# Editing a minibinder against a Chryseobacterium Knr4/Smi1-like protein

The target is a Knr4/Smi1-like domain-containing protein from Chryseobacterium.

Target sequence: MEIEILTYLRDNPARYPGNTEYEGRIEPMSFSEIQNHEVIYNNGKPFPKALRELLFLAGKSCYVLEHNILEIDELQEDPREWMGENNKAINHPFYVIEICDFAESFLFVHLDEGDDPIVRHAELYCQEYSVPFISCLCRLSAFINHRIDMKKEHYNPF

Starting binder: VELYNVHPVERDGEIVILARRVEDNAIGVLYPDDTFVALDADDPDDRALFTELQAQVREQFKNR

This is the structural model for those sequences.
Amino acid sequence: MEIEILTYLRDNPARYPGNTEYEGRIEPMSFSEIQNHEVIYNNGKPFPKALRELLFLAGKSCYVLEHNILEIDELQEDPREWMGENNKAINHPFYVIEICDFAESFLFVHLDEGDDPIVRHAELYCQEYSVPFISCLCRLSAFINHRIDMKKEHYNPF
Amino acid sequence: VELYNVHPVERDGEIVILARRVEDNAIGVLYPDDTFVALDADDPDDRALFTELQAQVREQFKNR
Repeated sequence: MEIEILTYLRDNPARYPGNTEYEGRIEPMSFSEIQNHEVIYNNGKPFPKALRELLFLAGKSCYVLEHNILEIDELQEDPREWMGENNKAINHPFYVIEICDFAESFLFVHLDEGDDPIVRHAELYCQEYSVPFISCLCRLSAFINHRIDMKKEHYNPF
Repeated sequence: VELYNVHPVERDGEIVILARRVEDNAIGVLYPDDTFVALDADDPDDRALFTELQAQVREQFKNR
């Protein structure tokens, strides 16, 4: 698969060049696995181009995303269950890219929004009723590129 | 060891800490003797342990 949007992730497949520890390397989903997820989560329609690229490059493991110990396909079901428990819904076909702080919140994209969708943050356990359930961050490509810079660079105390 | 996403949880009657390690984002358990044990995603026992501890962390978020 040709990479056109997430070229920075493609060119930075590991957190550190020459890292002797295996952690921090991206691990791909196969194209057939991606297509199976398109059947399950997008009613058979192709995923947004940037999301397909993310999964093809790093769908099994991505050092810039906080996956729980689960694989990314398992990542999809827990947030859906949690939303149901809290009487919340997302009124778009969507795909989860990260679970934050083990279960506090999650990051996701809409699947019907074009090639480079907005990363959104869903907060299930807000103490204040004025905090919105969903907020927008930035385009998926910009989000991934910023996370790469944060994880790789010498300015990174975090 | 530097940790983030730090949550006290109970395992076998003992209070331990579920956390992530800053250097590699590994999920693990910090014990009272300051030993951090990373959970292995390929080990079914470690996956089950994570699910149990995650459920406790979810309850903490519900009660904040």

All structures and binding outcomes here are computed predictions, and none has been measured.

## The strands beside target Phe102

True or false: changing the binder's Leu18 to Ile strengthens predicted binding.

False; predicted binding is far weaker. Leu18, on the second strand, rests against target Phe102, and with Ile the complex has no reliable modelled arrangement. Ile branches closer to the backbone, which may spoil the fit. The starting design remains the parent, the best design so far, on which each mutant is built and against which it is judged.

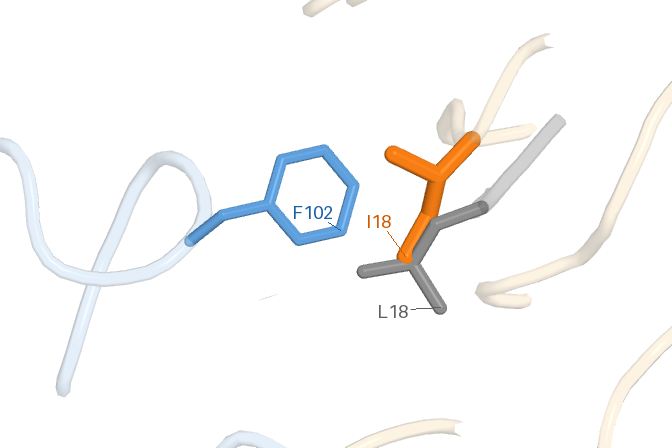
Leu18 to Ile beside target Phe102, with the old side chain gray, the new one orange and the target's residues blue. Throughout, dashed lines are the polar contacts of just the one model drawn; a bond that most other predictions lack is treated as absent in the text.

Assume Ile27 to Leu is introduced. Is binding predicted to drop?

Yes, steeply. Ile27, on the third strand, touches target Asn68, Ile69 and Phe102, whereas the Leu mutant cannot be placed on the target with confidence. The two side chains are the same size, so shape is the likely cause.

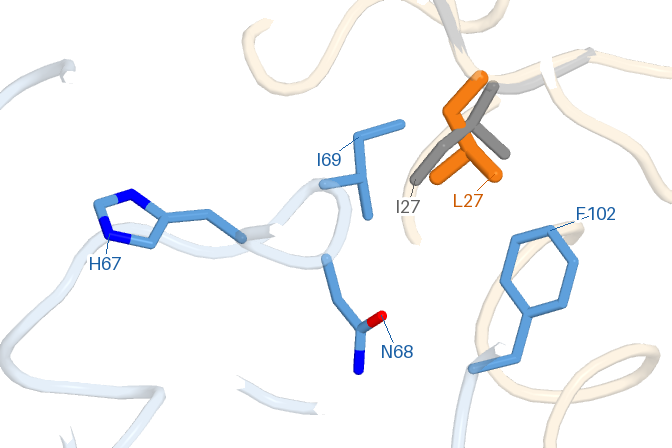
Ile27 to Leu, laid onto the parent's pose, with target His67, Asn68, Ile69 and Phe102.

## The helix and the nearby loop and strand

Does Thr51 to Arg push the predicted affinity up or down?

Up. Thr51, on the binder's helix, makes no lasting contact. Arg reaches across to lie against target Leu70 and form a salt bridge with Asp78, so its length and positive charge seem to suit this acidic patch. Binder Lys62 also gains a salt bridge with target Glu85. The edit is kept, and this mutant becomes the parent.

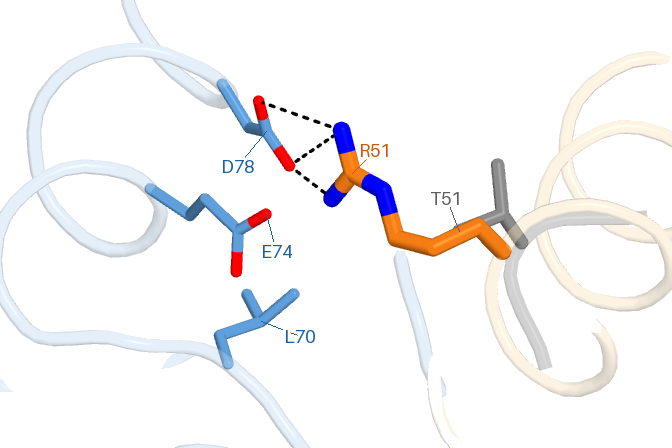
Thr51 to Arg, with target Leu70, Glu74 and Asp78.

Relative to the parent, is the mutant with Arg51 to Lys and Phe61 to Lys a tighter or a looser binder?

Much looser, by prediction. Lys51 pairs with target Glu74 and Asp78 but leaves Leu70. Near the helix's end, Lys61 forms a salt bridge with target Glu104 and still touches Tyr125, but loses the ring's contact with Ala103. Binder Gln54 also loses its hydrogen bond to the backbone of target Phe102. New charge pairs apparently fail to replace the packing, though neither edit can be blamed alone.

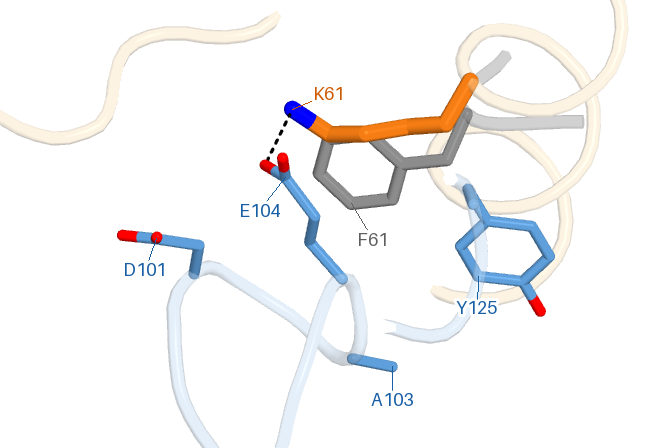
Phe61 to Lys, with target Asp101, Ala103, Glu104 and Tyr125.

True or false: Glu23 to Ser strengthens predicted binding.

False; it is essentially unchanged. Binder Glu23 sits in a loop and only grazes target Arg15, and Ser makes no lasting contact, so there seems little to lose. The parent stays.

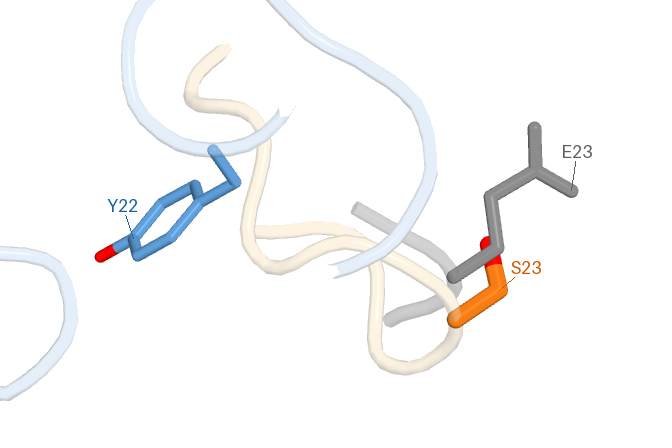
Glu23 to Ser, with target Tyr22.

Suppose Ile27 to Val is introduced. Is binding predicted to drop?

No, it is predicted to stay level, and the edit is not kept. Val retains the contacts with target Asn68, Ile69 and Phe102. Like Ile, and unlike Leu, it branches at the first side-chain carbon, which suggests that this strand position depends more on branching than on size.

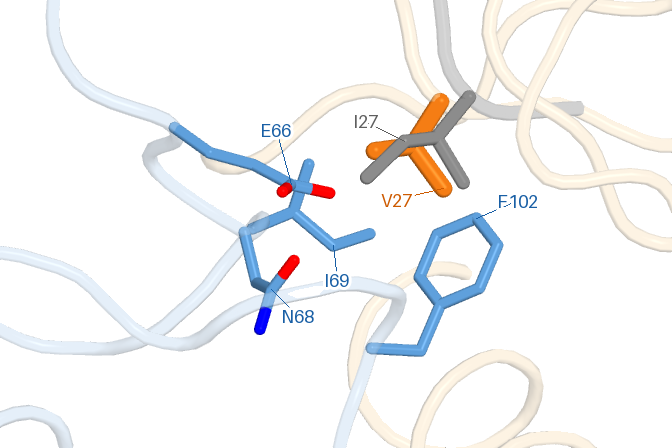
Ile27 to Val, with target Glu66, Asn68, Ile69 and Phe102.

## The helix face and the loop across from the target

Which way would you expect Phe50 to Val to move the affinity?

Far down, in the prediction. From the helix, Phe50 spans target Asn68, Ile69 and Phe102, while Val reaches only Ile69. Binder Arg51 also leaves target Leu70, and Gln54 loses its backbone hydrogen bond. Val is probably too small to fill the space between these target loops.

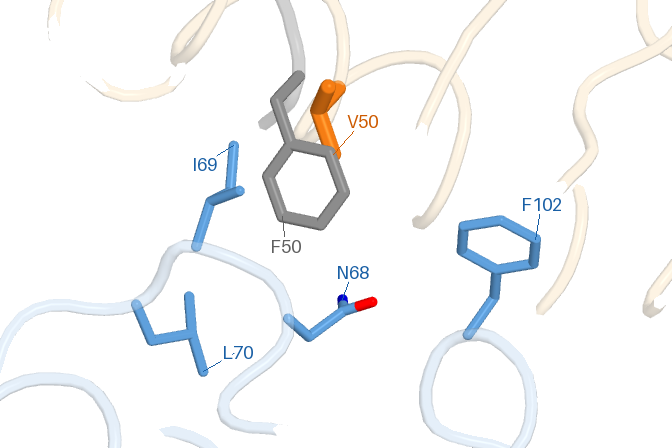
Phe50 to Val, with target Asn68, Ile69, Leu70 and Phe102.

Is the mutant with Glu23 to Lys and Phe50 to Met a tighter or a looser binder than the parent?

It is predicted to be looser. Lys23 finds no lasting partner. Met50 reaches the same target residues as Phe, but binder Asn5 and His7 lose their contacts with target Asp101. A flexible chain may support the interface less well than a flat ring, although the effect of Lys23 cannot be separated out.

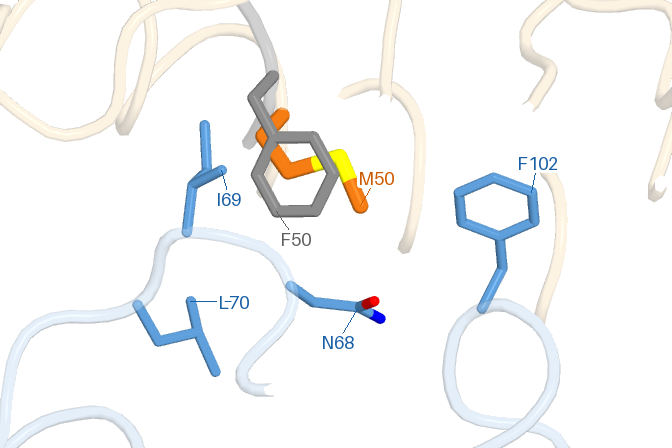
Phe50 to Met, with target Asn68, Ile69, Leu70 and Phe102.

True or false: Arg51 to Gln strengthens predicted binding.

False; it is predicted to weaken greatly. Gln is shorter and uncharged, and it keeps neither the packing against target Leu70 nor the salt bridge with Asp78. This single edit supports the inference that those contacts explain the gain from Arg.

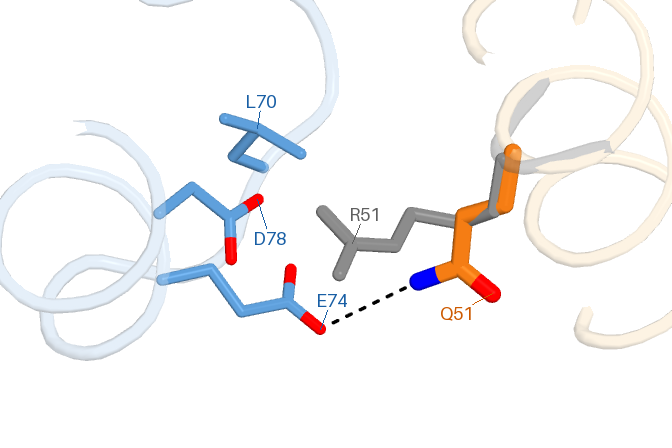
Arg51 to Gln, with target Leu70, Glu74 and Asp78.

Assume Arg47 to Val and Gln54 to Phe are introduced together. Is binding predicted to drop?

Yes, sharply. In the parent's helix, Arg47 forms salt bridges with target Glu71 and Glu74, while Gln54 lies against target Trp82 and hydrogen-bonds to the backbone of Phe102. The mutant yields no dependable complex. Neither new side chain can make those polar interactions, and either loss could be responsible.

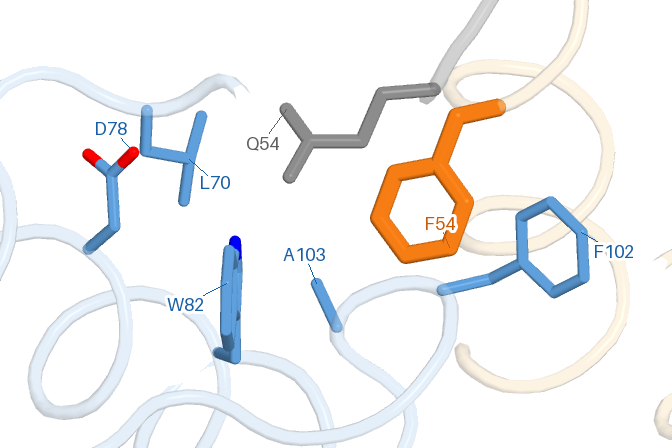
Gln54 to Phe, with target Leu70, Asp78, Trp82, Phe102 and Ala103.

In your opinion, do Asp24 to Lys and Arg51 to Asn together raise or lower the affinity?

They lower the predicted affinity. In the loop, Asp24 only brushes target Arg15, whereas Lys24 lies against target Tyr22 and makes a hydrogen bond to it involving the backbone. Asn51 loses target Leu70 and Asp78. The drop is smaller than with Gln51, so the loop contact may compensate in part, but neither edit is tested alone.

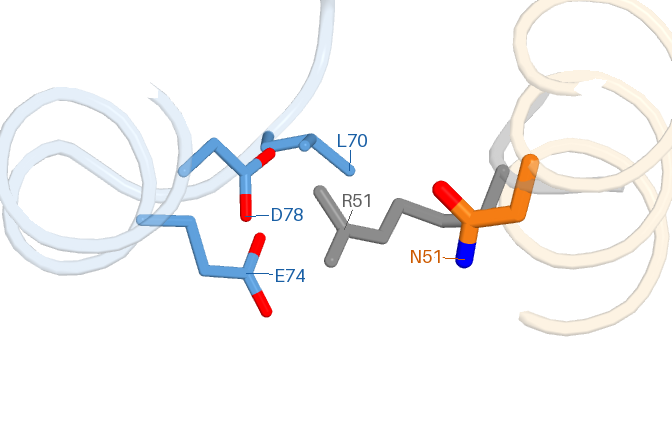
Arg51 to Asn, with target Leu70, Glu74 and Asp78.

Compared with the parent, does the mutant with Glu23 to Tyr and Arg51 to Leu bind more tightly or more loosely?

Neither; its predicted affinity about matches the parent's, and it is not kept. Tyr23 settles against target Tyr22 and makes backbone hydrogen bonds with Arg15 and Tyr16. Leu51 gives up the salt bridge and only skims target Leu70. A gain in the loop may offset a loss on the helix, or Leu may simply be tolerated. Either way, Arg51 is not indispensable in every setting.

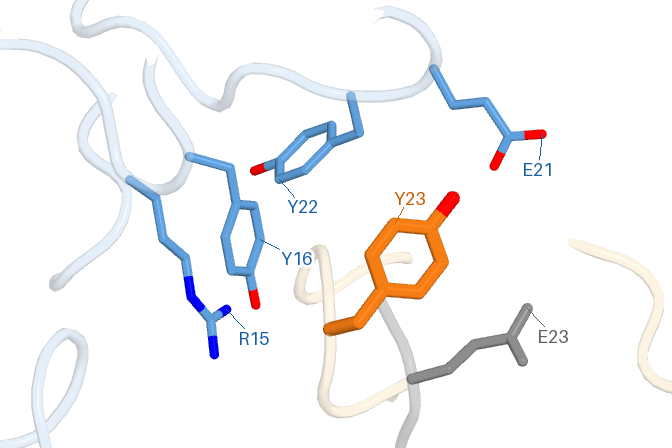
Glu23 to Tyr, with target Arg15, Tyr16, Glu21 and Tyr22.

True or false: Phe50 to Leu strengthens predicted binding.

False; the model has it binding far more weakly. Like Val, Leu holds target Ile69 but loses Asn68 and Phe102. Binder Arg20 also leaves target Phe102, and Ile27 leaves Ile69. Hydrophobicity alone seems insufficient at position 50, where the ring's reach may also keep its neighbors in place.

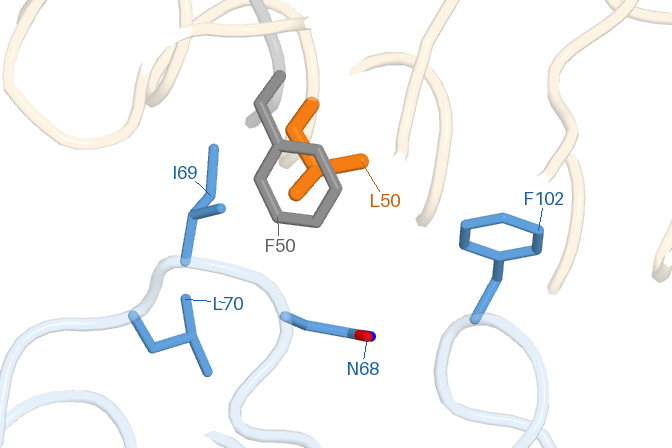
Phe50 to Leu, with target Asn68, Ile69, Leu70 and Phe102.

Suppose Arg51 to Glu and Phe61 to Lys are both introduced. Is binding predicted to drop?

Yes, by a wide margin. No convincing arrangement of the complex emerges. Glu51 would bring a negative charge toward target Glu74 and Asp78, and Lys61 removes the ring that lies on target Ala103, Glu104 and Tyr125. Both are plausible causes, and their shares are unknown.

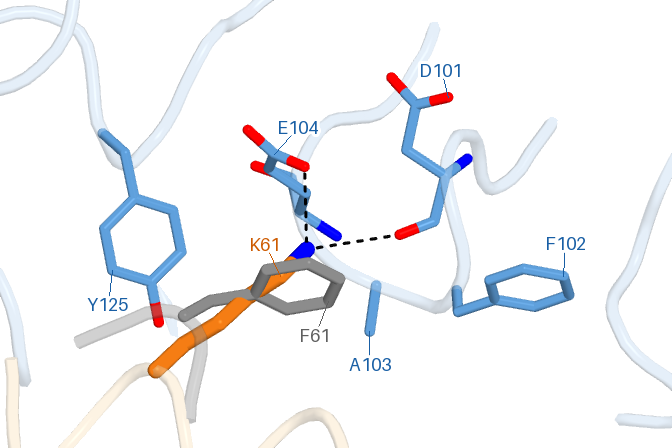
Phe61 to Lys, with target Asp101, Phe102, Ala103, Glu104 and Tyr125.

Does Phe61 to Val push the affinity up or down?

Down, and the predicted fall is large. Val still touches target Glu104 and Tyr125 but loses Ala103. Farther away, binder Asn5 and His7 release target Asp101, and Arg20 releases Phe102. Here position 61 changes alone, and the result suggests that its broad ring helps seat the binder along this stretch of the target.

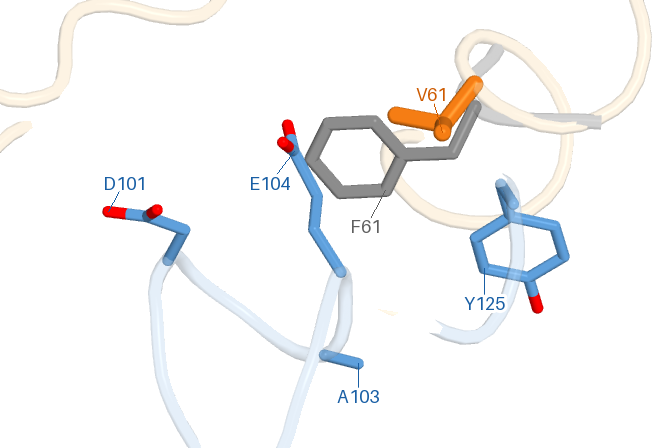
Phe61 to Val, with target Asp101, Ala103, Glu104 and Tyr125.

## The edges of the interface

Relative to the parent, is the mutant with Asn25 to Ser and Arg47 to Lys a tighter or a looser binder?

Tighter, by prediction. Ser25, on the third strand, gives up Asn's contact with target Phe158. Lys47 still lies against target Glu71 but lacks Arg's salt bridges with Glu71 and Glu74. These local losses do not explain a gain. It may come from elsewhere: binder Tyr4 moves from target Asn156 and Phe158 to hydrogen-bond with Glu66, and Asn5 gains a hydrogen bond to target Asn68. Neither edit can take the credit alone, and both join Arg51 in the new parent.

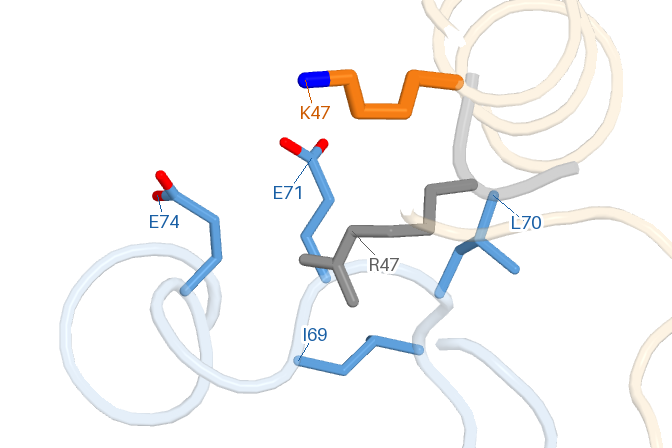
Arg47 to Lys, with target Ile69, Leu70, Glu71 and Glu74.

True or false: Val1 to Met strengthens predicted binding.

False; predicted binding gets weaker. Neither side chain makes lasting contact with the target from the binder's N-terminus, so any effect is probably indirect. Nearby, Tyr4 and Asn5 lose their hydrogen bonds to target Glu66 and Asn68, and a new salt bridge from Lys47 to target Glu74 apparently does not compensate.

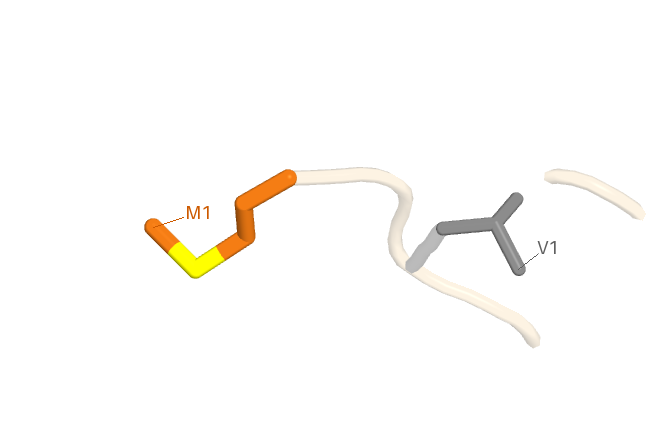
Val1 to Met, with the old binder laid onto the new pose and no target residue close enough to be drawn.

Assume Val1 to Met and Glu23 to Ser are introduced together. Is binding predicted to drop?

Yes, heavily. Met1 again makes no lasting contact, and the same Tyr4 and Asn5 hydrogen bonds disappear. Ser23 trades a faint touch on target Tyr22 for backbone hydrogen bonds with Arg15 and Tyr16, but binder Asp24 now sits near the target's own Glu23. Repulsion between these acids may explain why the pair fares worse than Met1 alone, even though Ser23 was harmless in an earlier parent. Neither edit is kept.

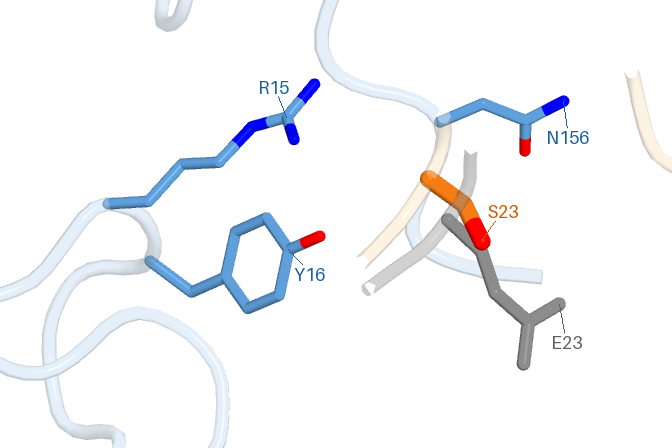
Glu23 to Ser, with the old binder laid onto the new pose, beside target Arg15, Tyr16 and Asn156.

## What this target wants from a binder

The best design carries Asn25 to Ser, Arg47 to Lys and Thr51 to Arg. It is predicted to bind far better than the starting design, with a confidently modelled interface.

Final binder: VELYNVHPVERDGEIVILARRVEDSAIGVLYPDDTFVALDADDPDDKALFRELQAQVREQFKNR

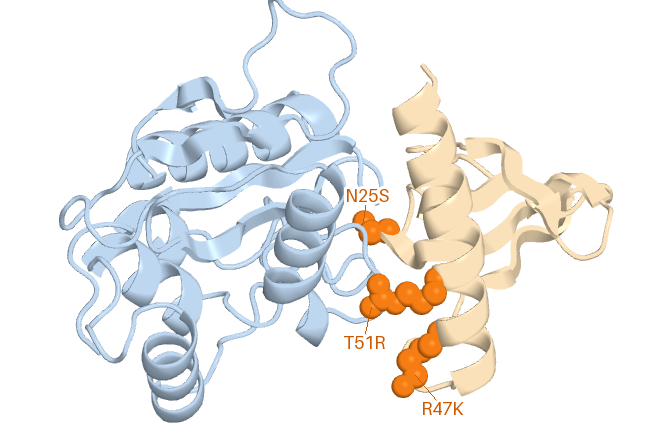
The whole final complex, with the target pale blue, the binder pale orange and the side chains that differ from the start as orange spheres.

The predictions favor closely fitted hydrophobic side chains around target Phe102 and Ile69: Leu at binder position 18, Ile or Val at 27, and Phe at 50. They also favor Phe at 61, against target Ala103, Glu104 and Tyr125. Even Ile at 18 or Leu at 27 is costly, as are smaller aliphatic replacements for either Phe.

Toward the target's acidic patch, the predictions favor Arg at 51, which in the final model bridges target Glu71 and Asp78. Neutral polar or acidic residues there appear only in designs predicted to bind less well. Lys at 47 is favored together with Ser at 25.

The best model also has hydrogen bonds from binder Tyr4, Asn5 and His7 to target Glu66, Asn68 and Asp101 respectively, and from Gln54 to the backbone of target Phe102. Binder Arg20, Arg58 and Arg64 pair with target Glu66, Glu85 and Glu104, though none of these three is tested. The predictions favor preserving this polar network, keeping Val1 over Met, and avoiding trades that give up close packing for an extra salt bridge.